# Minibinder variants against a coral sulfotransferase domain

This site on a sulfotransferase domain-containing protein from Scleractinia poses a problem of mixed chemistry. Its helices and strands present mostly hydrophobic side chains, bordered by polar and charged groups. A 65-residue helical minibinder has to cover the first without leaving the second buried and unpaired.

Target: MIINFQTRHNDVFVVTYPKSGTTWISEILWQVYNNGAESTKMIFDRVSFLERDRADVTTLPSPRLLHSHLTHDVIPQGEGDDERCKYIYIARNPKDLAVSFYEFMKEHGSLAGYNGPWEFFARLFATGKGEFYFCMNVSYGHWSDHVLGWWRHRDDPNVLFLKYEDLIKVRL

Starting binder: MTLKERFDSLSDDDKEGARQVHPMMMKLIKKTPEFKAIKSPERKQQVEDIIMDLMIIIRKFVFHN

Backbone model:
């Protein structure tokens, strides 16, 4: 159960709305801890995806580098200020996020059920009418609620709130 | 500010971390569709600078507070 997951004071979470296309932030985090080492493992075997791998995460040595799509209200948090782990939240422009979702849905159409044209998908996404289950059958809700929930905590000392567009300053 | 100027302003520990991490991140990022889609050499250089800034920001966040 995610709610009963025990955090450690030196856990670090990278948190995004699903399919934000920001795995290179998780890669930077891992590289910071590992001084540029090479690895043949996939990024989410090195920065463990909490919702997928909870049982395996409990056995990892500290510090744990973790990835999650949970909202601020639901994500595991420590008790008291001295026990609070750290969260790096990455917000992405919803238009770019919708493109990433569309490409994923086309590639894996059976996973979320949408097979239709881009223009219709974009309207569903922009209006917030889609709830999508990803690998773990977890509802993440509307993008705006997810981001605003984390935005309200952007000034907490254990939260780093980043905008993806500010990071790369690139428009495709 | 140039990548060299940003590097020279780092502490000795941060310089060693940057020396090890930045080339690996650029090797990985150059393979991504987002980077390959960039047409402008100036924008590609901005990515290198932003990766250095991100490494510094994340390192300070996770190790110093």
């Amino acid at each position: 159960m995610i709610i009963n997951f025990q955090t450690r004071h030196n856990d670090v979470f990278v948190v995004t709305y699903p399919k934000s296309g920001t795995t290179w932030i998780s890669e930077i985090l891992w590289q910071v801890y590992n001084n540029g080492a090479e690895s043949t493992k996939m990024i989410f075997d090195r920065v463990s995806f909490l919702e997928r791998d909870r049982a395996d995460v409990t056995t990892l040595p500290s510090p744990r580098l973790l990835h999650s799509h949970l909202t601020h209200d639901v994500i595991p948090q420590g008790e008291g200020d001295d026990e609070r782990c750290k969260y790096i939240y990455i917000a992405r422009n919803p238009k770019d996020l919708a493109v990433s979702f569309y490409e994923f849905m086309k590639e894996h159409g059976s996973l979320a059920g949408y097979n239709g044209p881009w223009e219709f998908f974009a309207r569903l996404f922009a209006t917030g009418k889609g709830e999508f289950y990803f690998c773990m059958n977890v509802s993440y809700g509307h993008w705006s609620d997810h981001v605003l929930g984390w935005w309200r905590h952007r000034d907490d000392p254990n939260v780093l709130f980043l905008k993806y567009e500010d990071l790369i300053k690139v428009r495709l | 500010m140039t990548l060299k100027e940003r590097f020279d302003s780092l502490s000795d520990d941060d310089k060693e971390g940057a020396r090890q991490v930045h080339p690996m991140m650029m090797k990985l990022i150059k393979k991504t569709p987002e980077f390959k889609a960039i047409k402008s050499p100036e924008r590609k250089q901005q990515v290198e600078d932003i990766i250095m800034d991100l490494m510094i920001i994340i390192r300070k966040f996770v190790f110093h507070n």

Every structure and every effect on binding here comes from computation, not experiment. Each trial modifies the parent, the best design so far, and substitutions carry forward only where stated. Residues belong to the binder unless marked as the target's.

## Trial 1: I51→V, F61→Y

I51 touches target W24, and F61 nestles among target K86, Y87, I88 and N158–L160. Relative to the parent, the pair weakens the predicted interaction. No reliable pose emerges. A shorter side chain or a buried hydroxyl could be responsible.

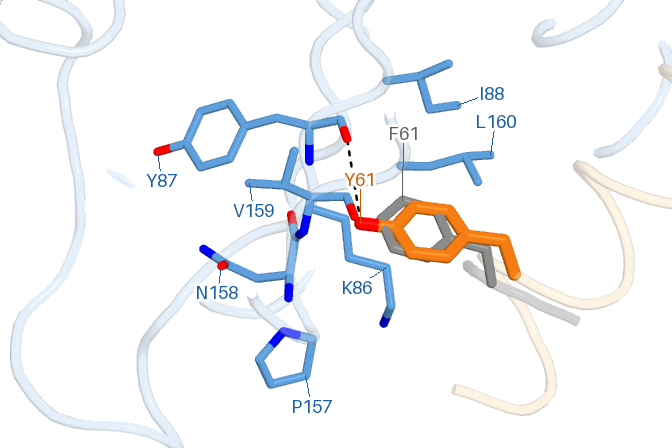
F61→Y, old side chain in gray and new in orange, with target residues including K86, I88 and L160 in blue. Throughout, dashed lines are the polar contacts of just the one model drawn; some don't hold up in repeat predictions, and the text doesn't count them.

## Trial 2: I58→F, F61→R

I58 contacts target I28, L29 and I88, while F61 lies against the target's strands. The expected effect on affinity is strongly detrimental. The binder cannot be placed with confidence, but crowding at 58 and buried charge at 61 are both plausible.

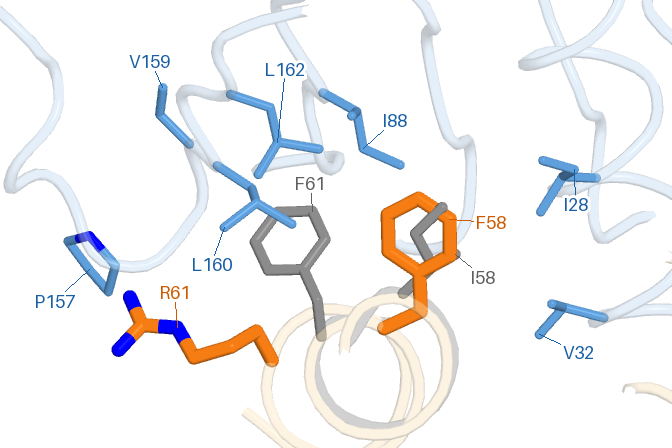
I58→F and F61→R with target I28, I88 and L160.

## Trial 3: I50→V

I50 rests on target L167 and I168. Calculations indicate that valine is roughly neutral toward complex formation. V50 keeps target L167 and reaches target V170, suggesting that a smaller hydrophobe suffices.

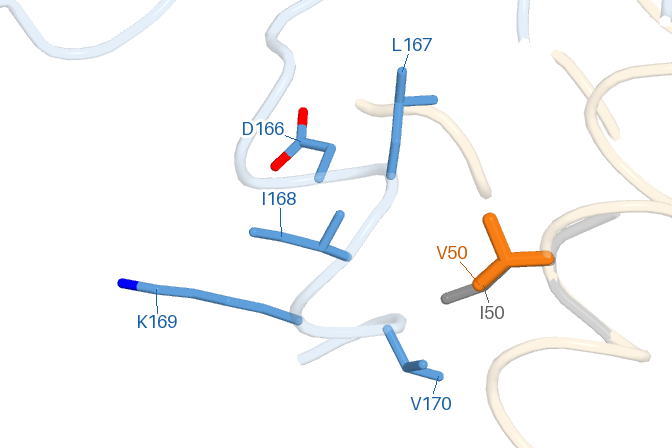
I50→V with target L167, I168 and V170.

## Trial 4: G17→N

G17, in helix 2, has no steady target contact. With asparagine, predicted binding appears greatly enhanced. N17 hydrogen-bonds to the target's V32 backbone and N35, probably anchoring the helix at the polar border, where glycine offers no side chain. This variant becomes the parent.

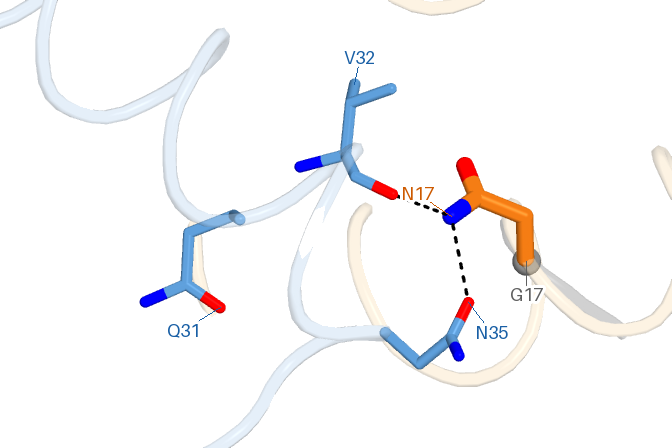
G17→N with target Q31, V32 and N35.

## Trial 5: Q20→N, D53→L

Q20 touches target N35, while D53, in helix 4, has no lasting target partner. The modelled interface is likely far worse than the parent's. Neither new residue engages the target, and N17 loses its hydrogen bonds. This trial cannot separate the two substitutions.

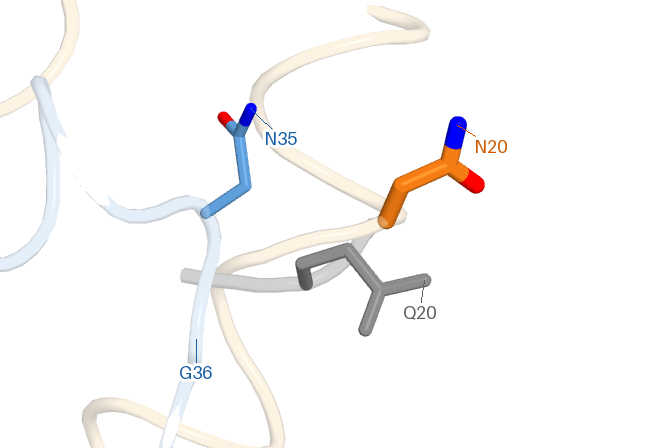
Q20→N with target N35 and G36.

## Trial 6: E34→D, I58→V

E34, in helix 3, grazes target Y164 and I168, and I58 contacts target I28 and L29. Together, the substitutions make the predicted interaction much weaker. D34 meets target W24 and V58 keeps its partners, but the binder shifts and N17's hydrogen bonds disappear, which may explain the cost.

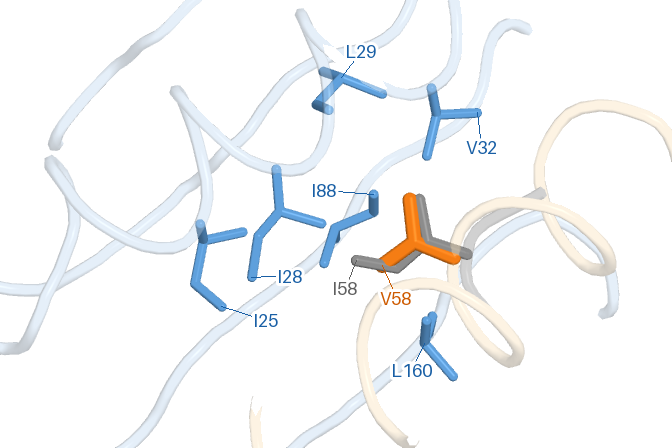
I58→V with target I28 and L29.

## Trial 7: D53→L

D53, which makes no steady target contact, now changes alone. The expected effect on affinity is strongly detrimental. L53 also finds no partner, yet the pose moves and N17's hydrogen bonds break. The effect seems indirect, and could account for trial 5.

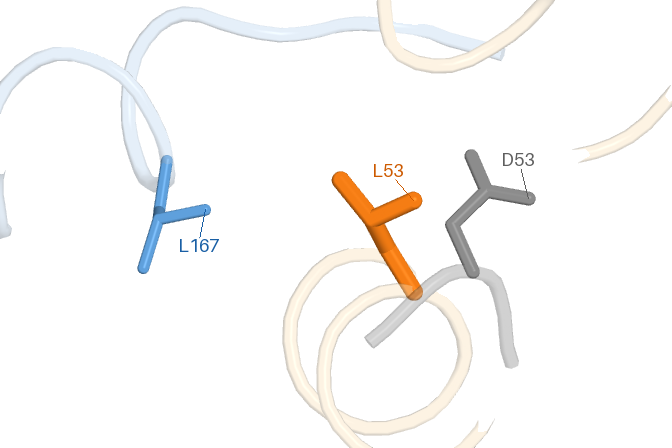
D53→L with target L167.

## Trial 8: V21→N

V21 sits against target Q31 and N35. Calculations indicate that asparagine strongly disfavors complex formation. N21 only brushes target N35, and N17's hydrogen bonds vanish. Valine's compact nonpolar packing may position N17, one helical turn away.

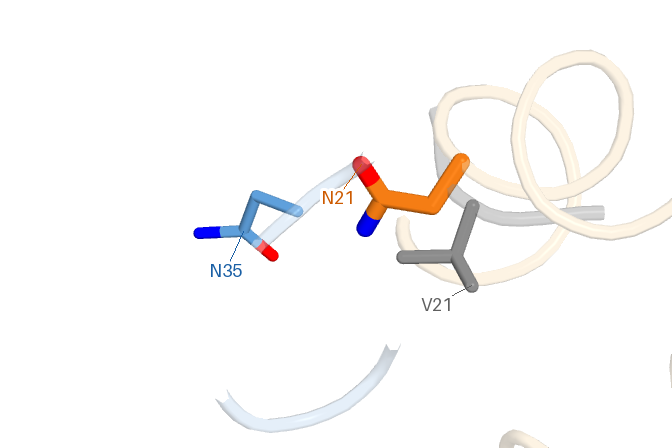
V21→N near target N35, with the old binder overlaid on the new pose.

## Trial 9: M24→Q, R43→A

M24 contacts target Q31 and E38, and R43 touches target V170. With both substitutions, predicted binding appears essentially unaffected. Q24 meets target G36, A43 still reaches target V170, and N65 gains a hydrogen bond to the target's P157 backbone. Neither original side chain seems essential.

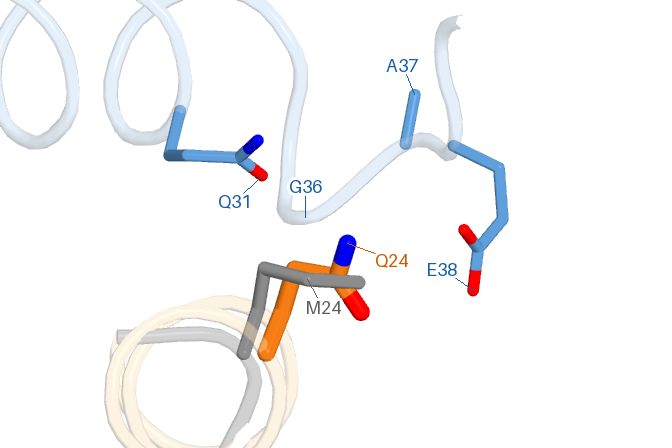
M24→Q with target Q31, G36 and E38.

## Trial 10: V47→E

V47, in helix 4, skims target V170. The modelled interface with glutamate is likely worse than the parent's. E47 contacts target W24 and hydrogen-bonds to target Y164, while R6 approaches the like-charged target R171. That repulsion, or stripping water from the carboxylate, may outweigh the new bond.

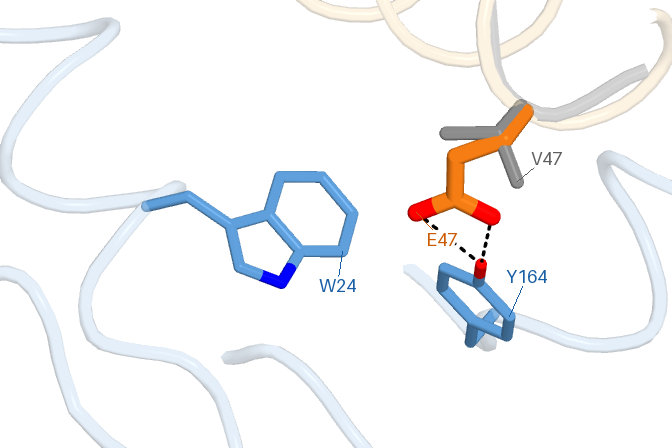
V47→E with target W24 and Y164, the old binder overlaid on the new pose.

## Trial 11: Q20→N, R43→G

Q20 lies against target N35, and R43 against target V170. Relative to the parent, the pair strengthens the predicted interaction. N20 hydrogen-bonds to target N35, G43 has no steady contact, and N65 bonds to the target's P157 backbone. The shorter amide may suit the target's loop, though neither substitution is isolated. Both carry forward.

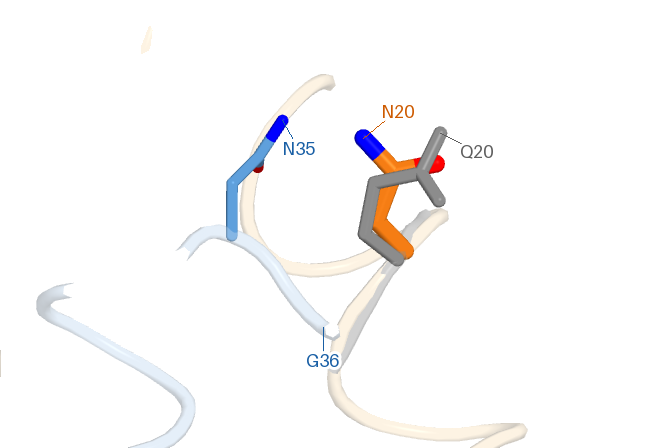
Q20→N with target N35 and G36.

## Trial 12: I57→S, N65→W

I57 touches target L160, while the terminal N65 contacts target K86 and bonds to the target's P157 backbone. No clear effect on affinity is expected. S57 loses its contact, and W65 lies along target K86, P157 and N158. Gains and losses may cancel, or both may be minor.

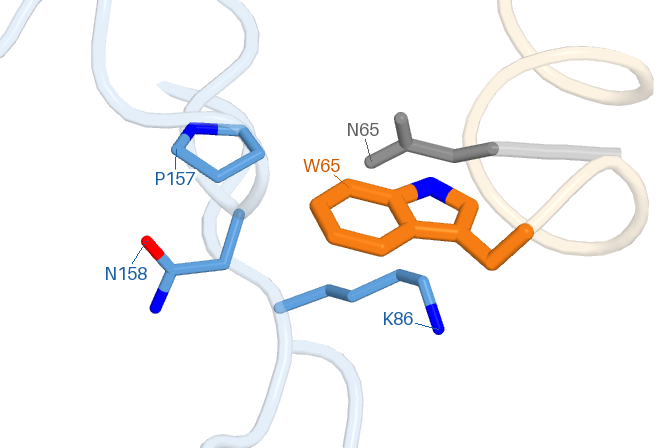
N65→W with target K86, P157 and N158.

## Trial 13: V21→E, R59→K

V21 contacts target Q31, V32 and N35, and R59 also touches target V32. Calculations indicate that the pair strongly disfavors complex formation. K59 keeps its contact, but E21 scarcely reaches target N35, and N17 and N20 lose their hydrogen bonds. The resemblance to trial 8 suggests that position 21 tolerates polarity poorly.

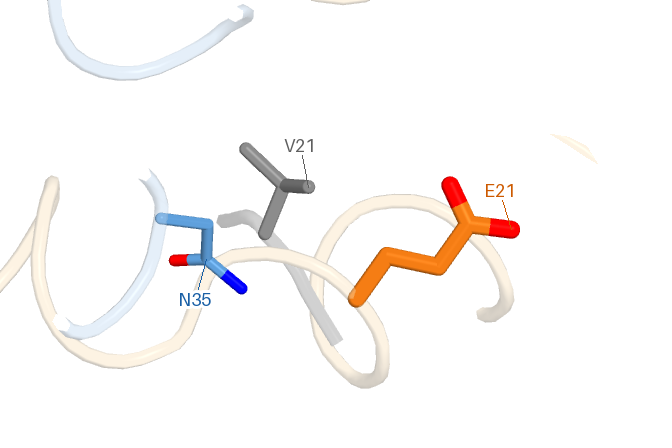
V21→E near target N35, with the old binder overlaid on the new pose.

## Trial 14: V21→N, L54→F

V21 rests on target Q31, V32 and N35, and L54 on target I25, I28 and L167. With these substitutions, predicted binding appears greatly diminished. N21 retains only target N35, F54 trades target I28 for target L162 and D166, and the N17 and N20 hydrogen bonds go. Since V21→N is costly alone, phenylalanine's share is unknown.

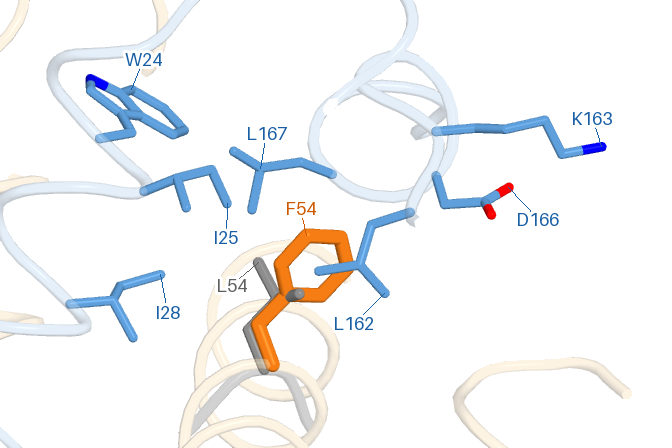
L54→F with target I25, I28, L162 and L167.

## Trial 15: M24→D

M24 lies against the target's loop at G36 and E38. The modelled interface with aspartate is likely far worse than the parent's. There is no dependable structure to inspect, but repulsion from target E38 is a reasonable inference.

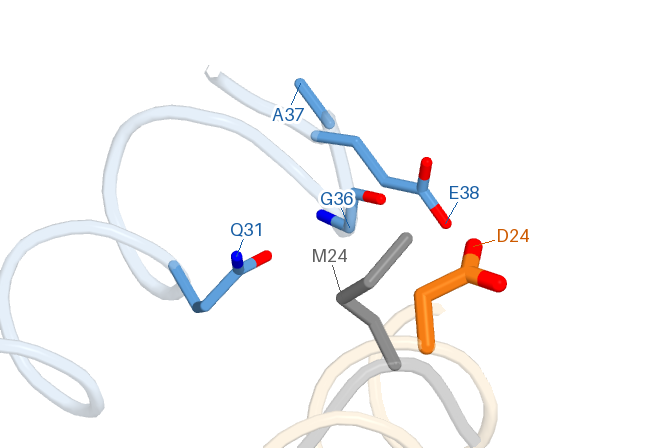
M24→D with target Q31, G36 and E38.

## Trial 16: N17→L, L54→I

N17 hydrogen-bonds to target V32 and N35, while L54 contacts target I25, I28 and L167. The pair makes the predicted interaction much weaker. L17 only grazes those former partners, and I54 exchanges target I25 for target W24. Leucine's side chain cannot hydrogen-bond, a likely cost, though altered branching at 54 may contribute.

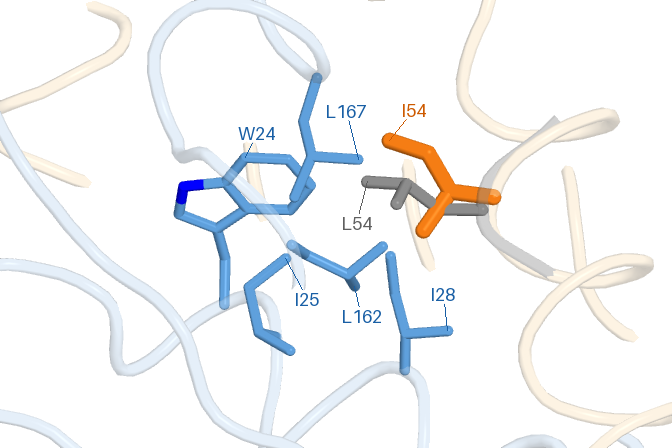
L54→I with target W24, I25, I28 and L167.

## Trial 17: M24→Q, R59→I

M24 touches target G36 and E38, and R59 touches target V32. The expected effect on affinity is beneficial. Q24 settles against target Q31 and I59 against target V32, although N17 loses its bond to target N35. Isoleucine may match that valine better than arginine does, but it is not tested alone. Both substitutions carry forward.

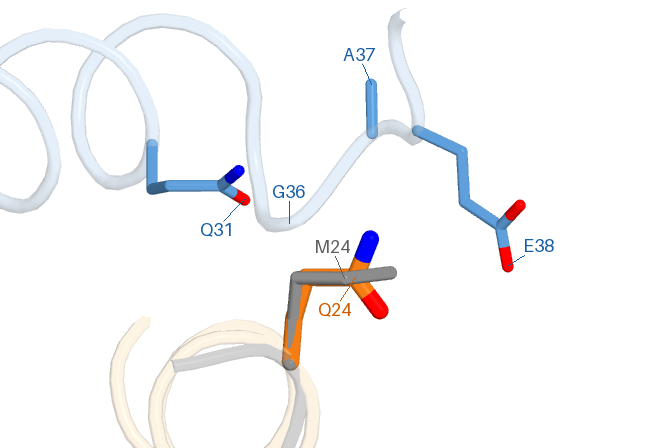
M24→Q with target Q31, G36 and E38.

## Trial 18: L28→F, E34→R

L28 contacts target E27, while E34 now has no stable target partner. Calculations indicate that the pair is about neutral toward complex formation. F28 adds target T23. R34 meets target W24 and I168 and hydrogen-bonds to target Y164, but repulsion from nearby target R92 may offset these gains.

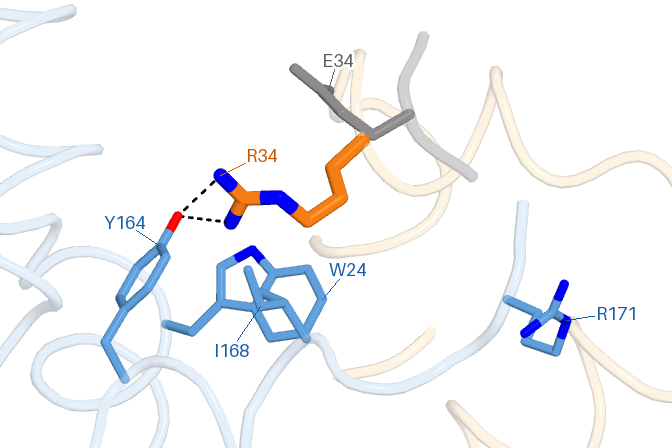
E34→R with target W24, Y164 and I168.

## Trial 19: N20→Y, F61→V

N20 now lightly touches target N35 and G36, and F61 spans target K86–I88 and N158–L160. With both substitutions, predicted binding appears greatly diminished. The pose is too uncertain to interpret. Valine may underfill the ring's site, or tyrosine may crowd the target's loop.

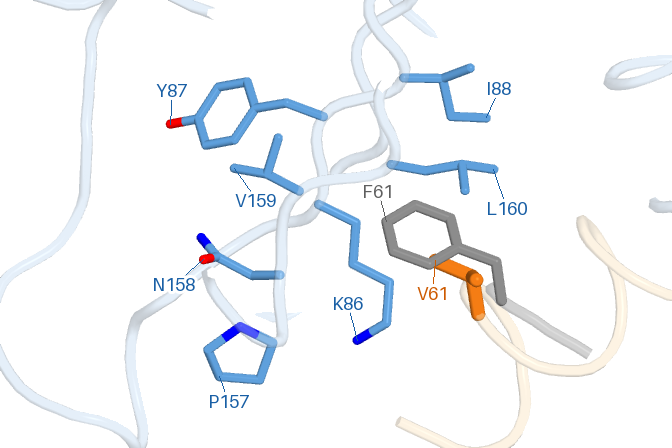
F61→V with target K86, I88 and L160.

## The final design and what the target wants

The best variant, from trial 17, carries G17→N, Q20→N, M24→Q, R43→G and R59→I, and is predicted to bind far better than the start.

Final binder: MTLKERFDSLSDDDKENARNVHPQMMKLIKKTPEFKAIKSPEGKQQVEDIIMDLMIIIIKFVFHN

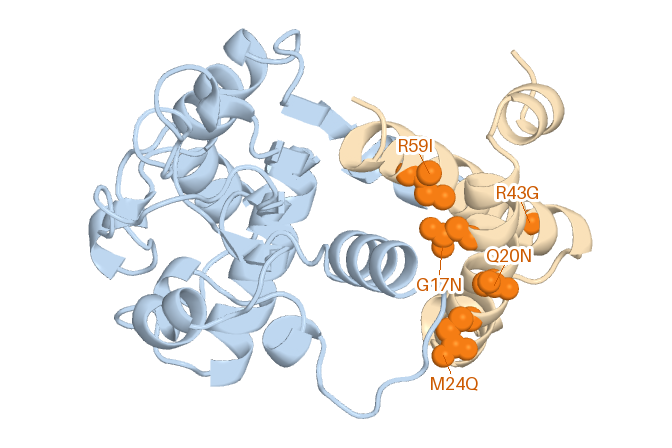
The final complex, target pale blue and binder pale orange, with side chains that differ from the start as orange spheres.

The predictions favor a hydrophobic face on helix 4. L54 and I58 cover the target's helix around I28, while I59, V62 and F63 gather around target V32 and Y33, and F61 meets the target's strands. Every replacement at 54, 58 or 61 fares worse, though always alongside another substitution.

On helix 2, they favor an amide at 17 that reaches the target's V32 backbone, the clearest single gain, supported by a compact hydrophobe at 21. Position 24 accepts uncharged methionine or glutamine, while K27 forms a salt bridge with target E38.

They disfavor polar residues at 21, aspartate at 24, glutamate at 47, and leucine in place of D53, even though D53 makes no steady target contact. New hydrogen bonds that come with like charges drawn together show no predicted benefit.